# Single replacements in a minibinder against a DUF523 domain-containing protein

Our target is a bacterial DUF523 domain-containing protein.

Target sequence: MARRSRRLILLAHCILNQNAVVQPLARAPAVLQGVVSACVEAGVGLLQLPCPEMVARGPERAQDDRRGYDNDAYRALCRNLLAPLVAQVRAYRDAGYEVVGLVGIGNSPSCGLDTTNEGGARPGRGVFMEELLALLPELEGRYLEVPRRYGQDPAVTAAFDVRLQSFCAKGDLP

Starting binder: MEKYKKLFLEAAQHPDPSEAYLRLEEVFSDFWEEWRANGGTDKKAYKEIQDFASGVFDRVYERLAQ

The structures and outcomes we discuss come from a structural model, so they are plausible predictions that no experiment has checked.

## Step 1: W32N

We begin by exchanging the large tryptophan W32, in the binder's second helix, for a small, polar asparagine. The model cannot place the starting binder reliably, so W32 has no known partner.

The replacement is predicted to be tolerated, with no real gain. N32 rests against target D114, but that brings no evident benefit. The starting design remains the parent, the best design so far and the one we edit next.

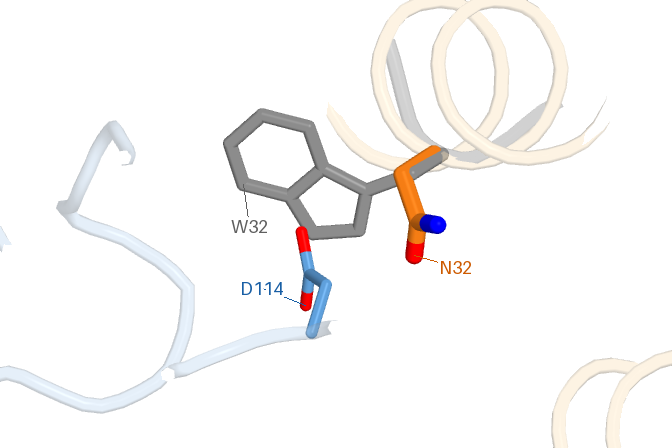
W32N near target D114, with the old side chain in gray, the new one in orange and target residues in blue. Dashes in these pictures mark polar contacts in a single prediction; the text counts only contacts that most of the models share.

## Step 2: R36Q

One turn along the helix, glutamine replaces the positively charged R36, whose partners are also unknown.

The modelled interface deteriorates. The binder still has no dependable position, so we cannot trace the loss to a contact. We keep arginine.

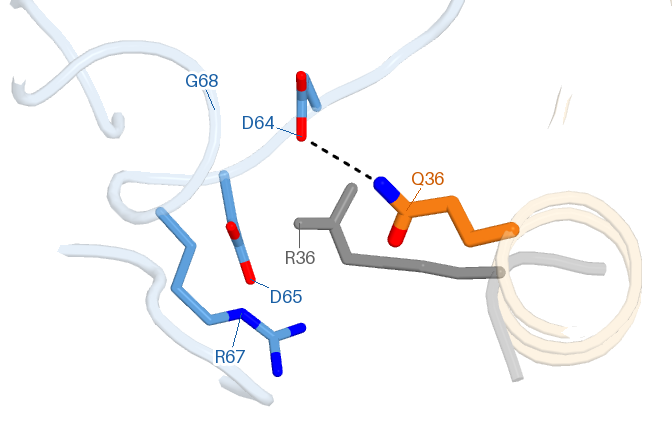
R36Q with target D64, D65, R67 and G68.

## Step 3: L64N

Near the end of the binder's third helix, hydrophobic L64, with no established contacts, becomes asparagine.

The prediction hardly moves. Placement on the target stays uncertain, and the parent stands.

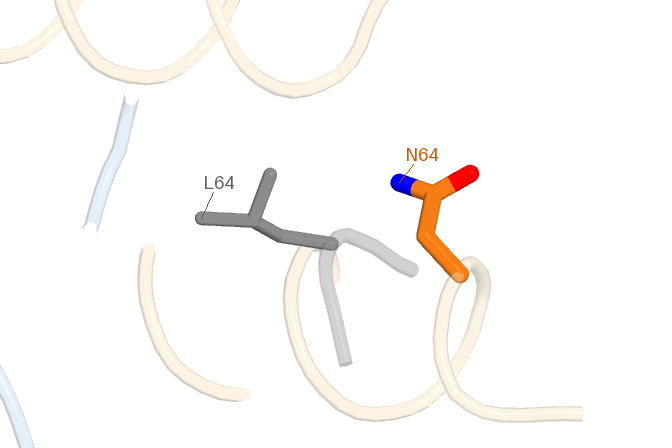
L64N, with no target residue close enough to be drawn.

## Step 4: F57M

Also in the third helix, F57 trades its aromatic ring for flexible methionine. We cannot yet say what the ring touches.

This replacement is predicted to be damaging. With neither version convincingly docked, contacts offer no explanation, and F57 stays.

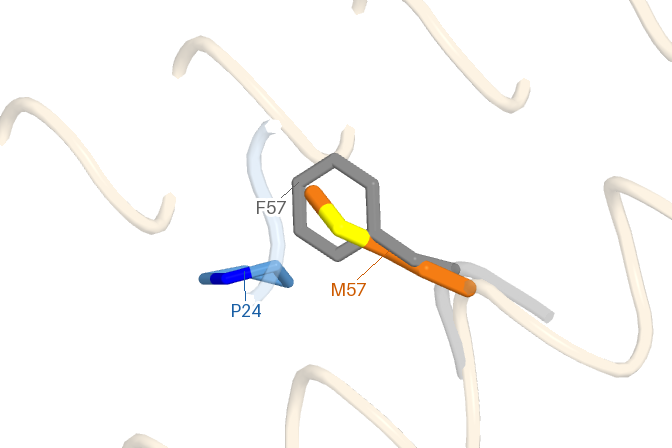
F57M beside target P24.

## Step 5: R36W

We return to binder R36, still without assigned partners, and put in a bulky tryptophan.

The modelled interaction gets weaker, and no clear arrangement emerges. Both neutral substitutes fare worse than arginine, which suggests that its charge may matter. We leave it in place.

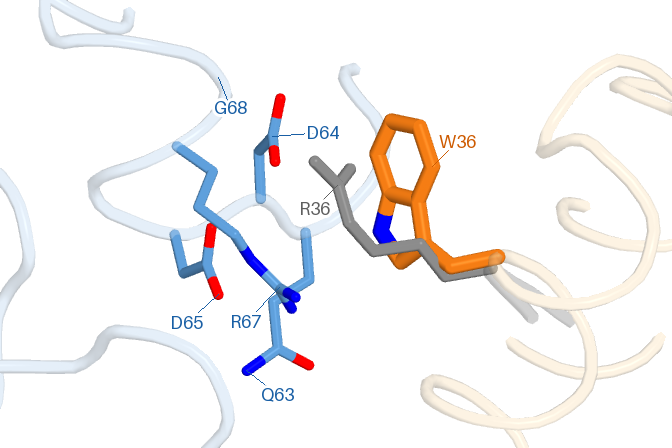
R36W with target Q63, D64, D65, R67 and G68.

## Step 6: S54Q

Now the binder's S54, a short polar residue in the third helix with no known contact, is lengthened to glutamine.

The modelled interface improves dramatically, and the binder takes up a defined position. Q54 packs against Q23 and P24 in a target loop. Glutamine probably reaches a surface that serine cannot, while its amide suits partly polar surroundings. S54Q is carried forward in the new parent.

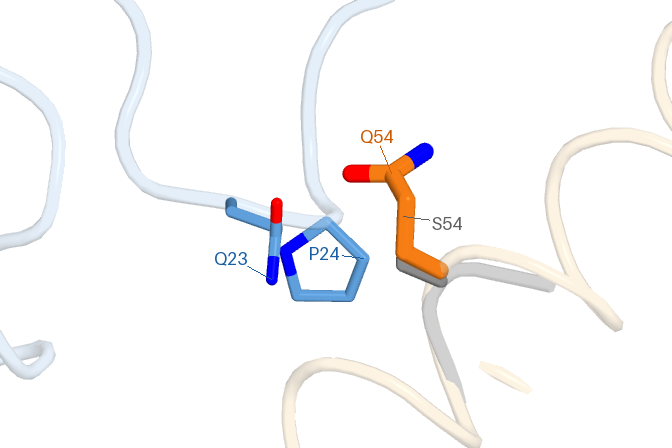
S54Q against target Q23 and P24.

## Step 7: K47E

In this parent, K47 of the third helix forms a salt bridge with E60 in another target loop. Glutamate reverses its charge.

The modelled interaction gets weaker. E47 finds no lasting partner, and the binder sits differently on the target. Turning an attraction into a repulsion is the likely cause, so we retain lysine.

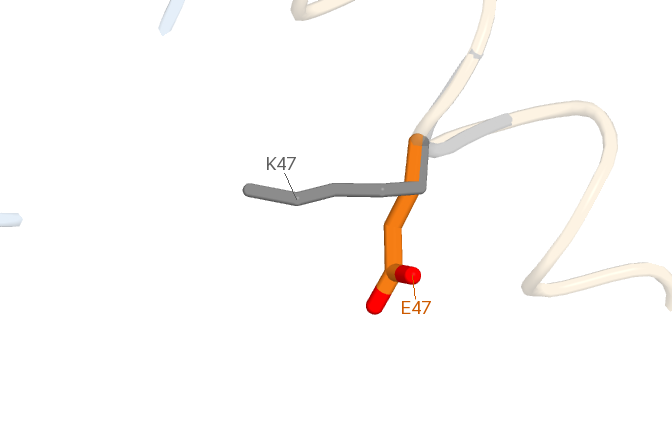
K47E, with no target residue within drawing range.

## Step 8: L22D

The binder's L22, in the second helix, packs against target R149. We replace it with negatively charged aspartate.

The model predicts that this is tolerated, though no better. D22 forms salt bridges with target R148 and R149, while binder S18 loses its hydrogen bonds to R149. Gain and loss seem to cancel, and the parent keeps leucine.

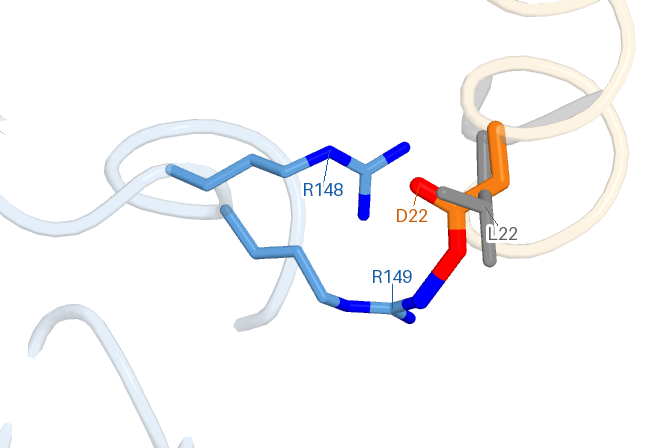
L22D facing target R148 and R149.

## Step 9: W32M

Next, methionine replaces binder W32, which now packs along the target's Q63, D64 and D65 and hydrogen-bonds to the backbone of Q63.

The modelled interface deteriorates sharply, and the binder can no longer be placed with confidence. Methionine has neither the broad ring nor its NH donor, which probably anchor this loop together. W32N may have looked harmless because the starting design had no settled interface to lose. Tryptophan stays.

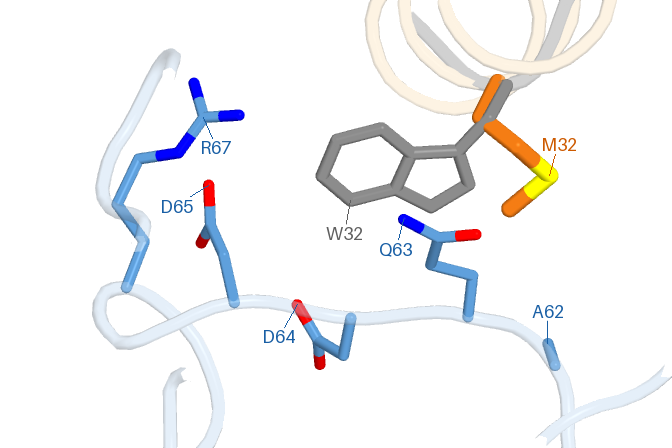
W32M with the target's A62 to D65 stretch and R67.

## Step 10: A53P

A53, in the binder's third helix, only grazes target P24. Here it becomes proline.

The replacement is predicted to be severely damaging, leaving the docking unresolved. Proline lacks the backbone NH a helix needs, so it probably distorts the segment carrying binder Q50, Q54 and F57. We keep alanine.

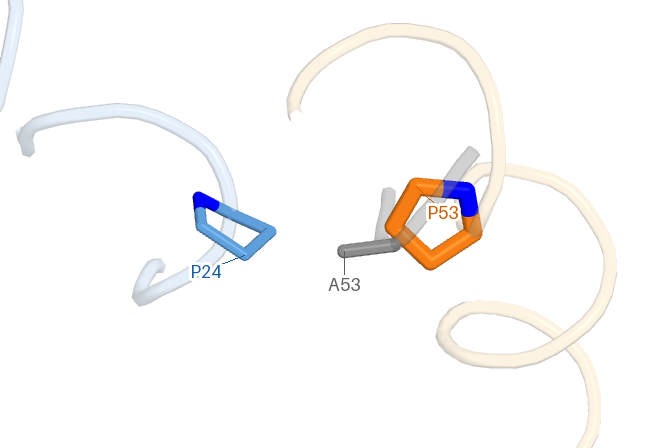
A53P next to target P24.

## Step 11: F57L

Binder F57 now lies against target P24 and L25. Leucine keeps the position hydrophobic but removes the ring.

The modelled interaction gets much weaker, with no reliable placement left. Methionine also did worse here, so hydrophobicity alone seems insufficient. Aromatic faces often pack well against proline, which may explain the preference. F57 remains.

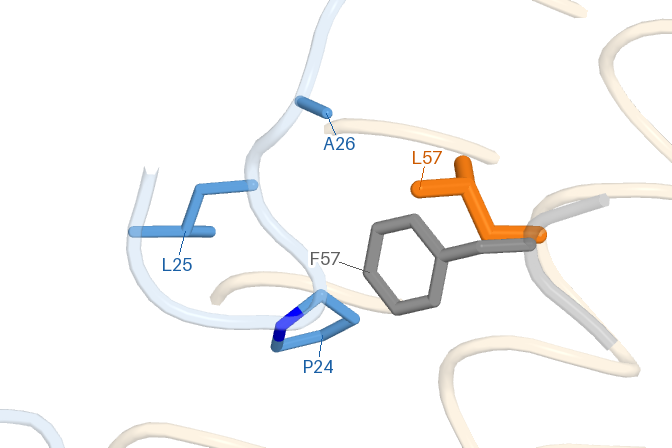
F57L with target P24, L25 and A26.

## Step 12: Q50L

In the third helix, Q50 packs against target Q23 and hydrogen-bonds to the backbone of target Q23 and R61. We substitute leucine, whose side chain cannot make such bonds.

The modelled interface holds about level. L50 packs against target Q23 and P24, and binder E25 picks up target L25. Meanwhile the binder loses the K47 salt bridge, the L22 contact with target R149 and the Q54 contact with target Q23. New packing apparently offsets the losses, and the parent is unchanged.

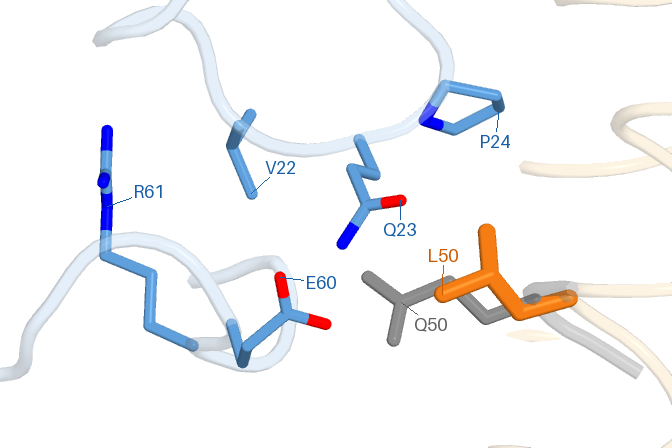
Q50L among target V22, Q23, P24, E60 and R61.

## Step 13: Q54F

We revisit binder Q54, packed against target Q23 and P24, and try phenylalanine.

The modelled interface deteriorates badly, and the binder's position becomes uncertain. With serine apparently too short, the rigid ring may be too bulky or too nonpolar for this spot. We stay with glutamine.

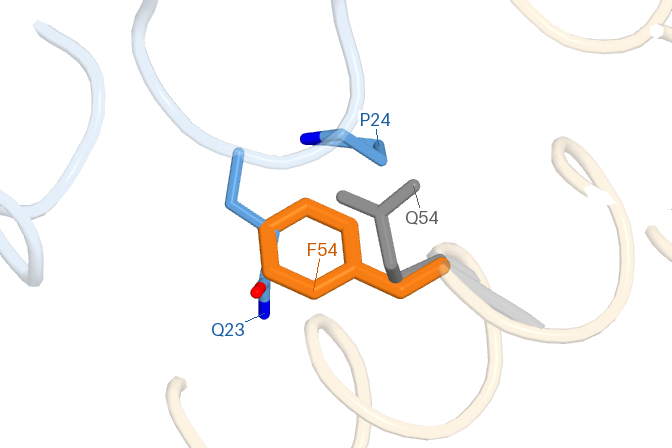
Q54F beside target Q23 and P24.

## Step 14: Y21L

Y21, in the second helix, hydrogen-bonds to the backbone of target A26 and packs against target Q152. It becomes the smaller leucine.

The replacement is predicted to be highly advantageous. L21 gives up the hydrogen bond but still packs against Q152. Elsewhere, binder Y61 gains a hydrogen bond to Q152, the backbone of binder Q50 bonds to target Q23, and binder A53 settles against target P24. Binder F57 and Y61 let go of target L25 and P29, respectively.

The smaller side chain probably lets the helices seat more snugly, so the benefit appears spread across the interface. Y21L joins S54Q in the new parent.

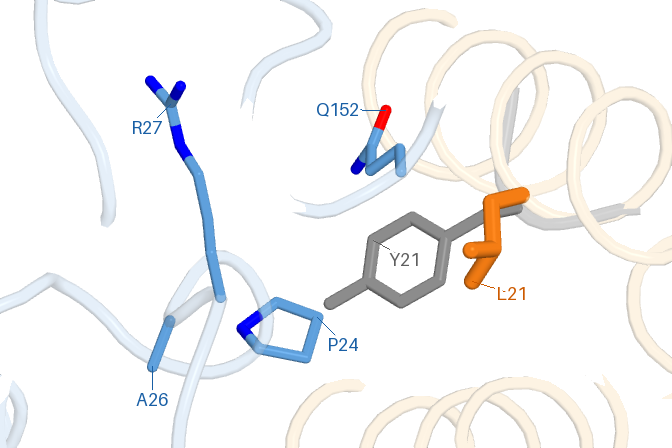
Y21L with target P24, A26, R27 and Q152.

## Step 15: S18Y

Binder S18, early in the second helix, hydrogen-bonds to target R149 through both backbone and side chain, and also to the backbone of target Q152. We enlarge it to tyrosine.

The modelled interaction becomes far weaker. Y18 keeps the backbone bond to R149 and packs against target Q152 and P154, but serine's other bonds disappear. Binder Y61 and L64 stop packing on Q152, and L64 also leaves P154. The ring seems to crowd out its neighbours, so serine stays.

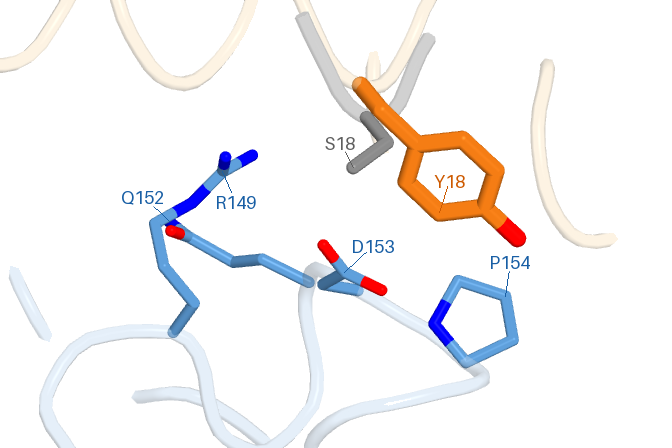
S18Y with target R149, Q152, D153 and P154.

## Step 16: D51R

D51, in the third helix, hydrogen-bonds to target Q23. Arginine makes it longer and positive.

We see essentially no change in the predicted interaction. R51 has no persistent partner, and target Q23 also loses its backbone bond from binder Q50 and its packing with Q54. The contacts do not explain why this costs so little. The parent keeps D51.

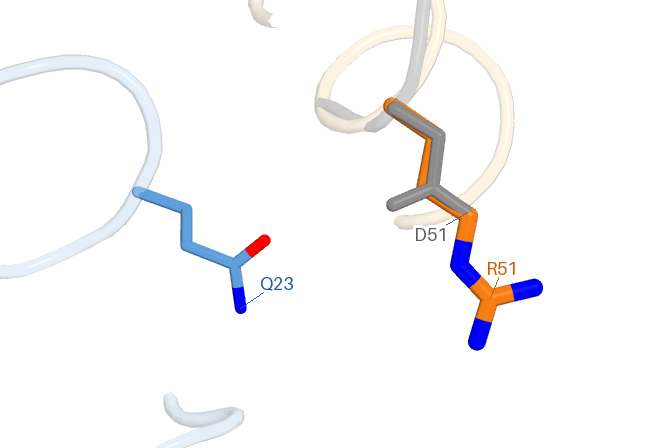
D51R near target Q23.

## Step 17: A53P

We try proline at binder position 53 again, now that A53 packs properly against target P24.

Once more the modelled interface deteriorates greatly, and no trustworthy placement survives. The better fit from Y21L evidently cannot compensate for a likely kink in the helix. Alanine is retained.

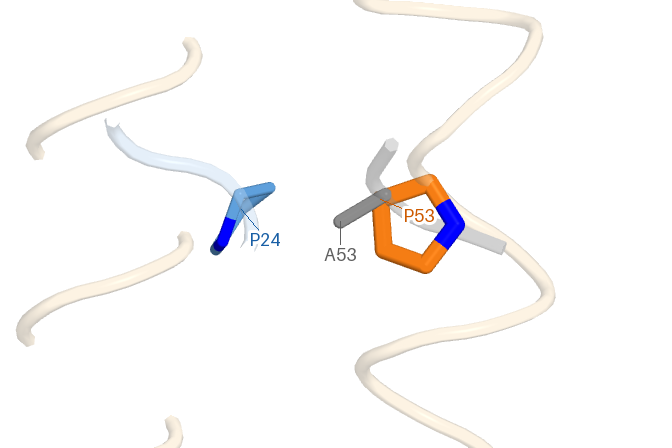
A53P in the Y21L background, beside target P24.

## Step 18: F28K

F28, in the second helix, spans two target loops by packing against P24 and Q63. We exchange it for lysine.

The model predicts heavy damage and cannot settle on where the binder sits. A flexible, charged chain is probably a poor filler for this space, and burying its charge would be costly. We keep F28.

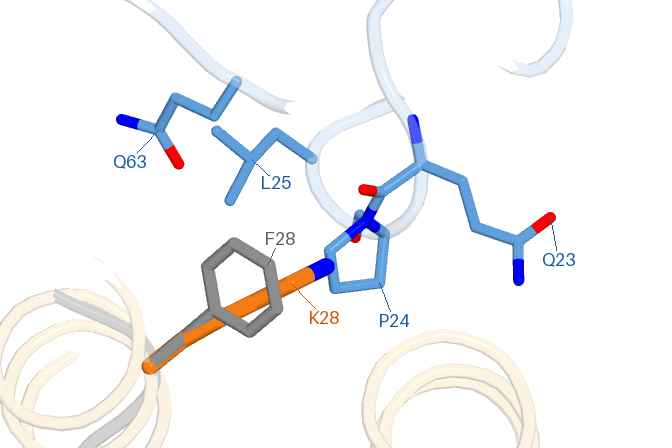
F28K with target Q23, P24, L25 and Q63.

## Step 19: E33R

Binder E33, in the second helix, forms a salt bridge with R67 in a target helix but also lies near the like-charged target D65. Arginine flips its charge.

The replacement is predicted to be neutral. R33 makes no steady contact, and binder R36 stops packing against R67. Losing an attraction and a repulsion together may even out. The parent stands.

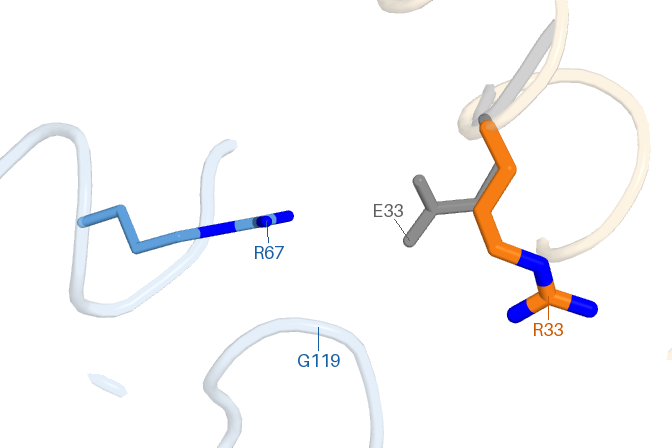
E33R with target R67 and G119.

## What this target wants from a binder

The best design carries S54Q and Y21L. Its modelled interface is far better than that of the start, and is predicted with confidence.

Final binder: MEKYKKLFLEAAQHPDPSEALLRLEEVFSDFWEEWRANGGTDKKAYKEIQDFAQGVFDRVYERLAQ

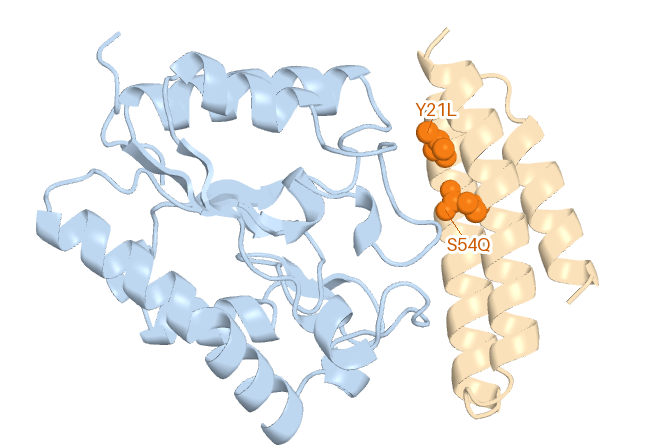
The final complex, with the target in pale blue, the binder in pale orange and the side chains that differ from the start as orange spheres.

The predictions favor a binder whose second and third helices cover three largely loop-built patches. Around target Q23 and P24, they favor aromatic rings at binder positions 28 and 57, glutamine at 54, and a helix-friendly alanine at 53.

Along the target's E60 to R67, they favor tryptophan at binder position 32, for packing and a backbone hydrogen bond, supported by binder W35 and Y46 against target A62. Positive charges suit binder positions 47 and 36, which pair with target E60 and D64 in the final model.

Around the target's R148 to P154, they favor a small hydrogen-bonding serine at binder position 18 and leucine over tyrosine at 21. Binder E25, Y61 and L64 complete this patch, though their roles are not tested in the docked design.

Binder positions 22, 33, 50 and 51 each accept a quite different side chain without predicted gain, even where new salt bridges form. The predictions argue against proline within the third helix, bulky rings at 18 or 54, a negative charge facing target E60, and giving up the aromatics at 28, 32 and 57.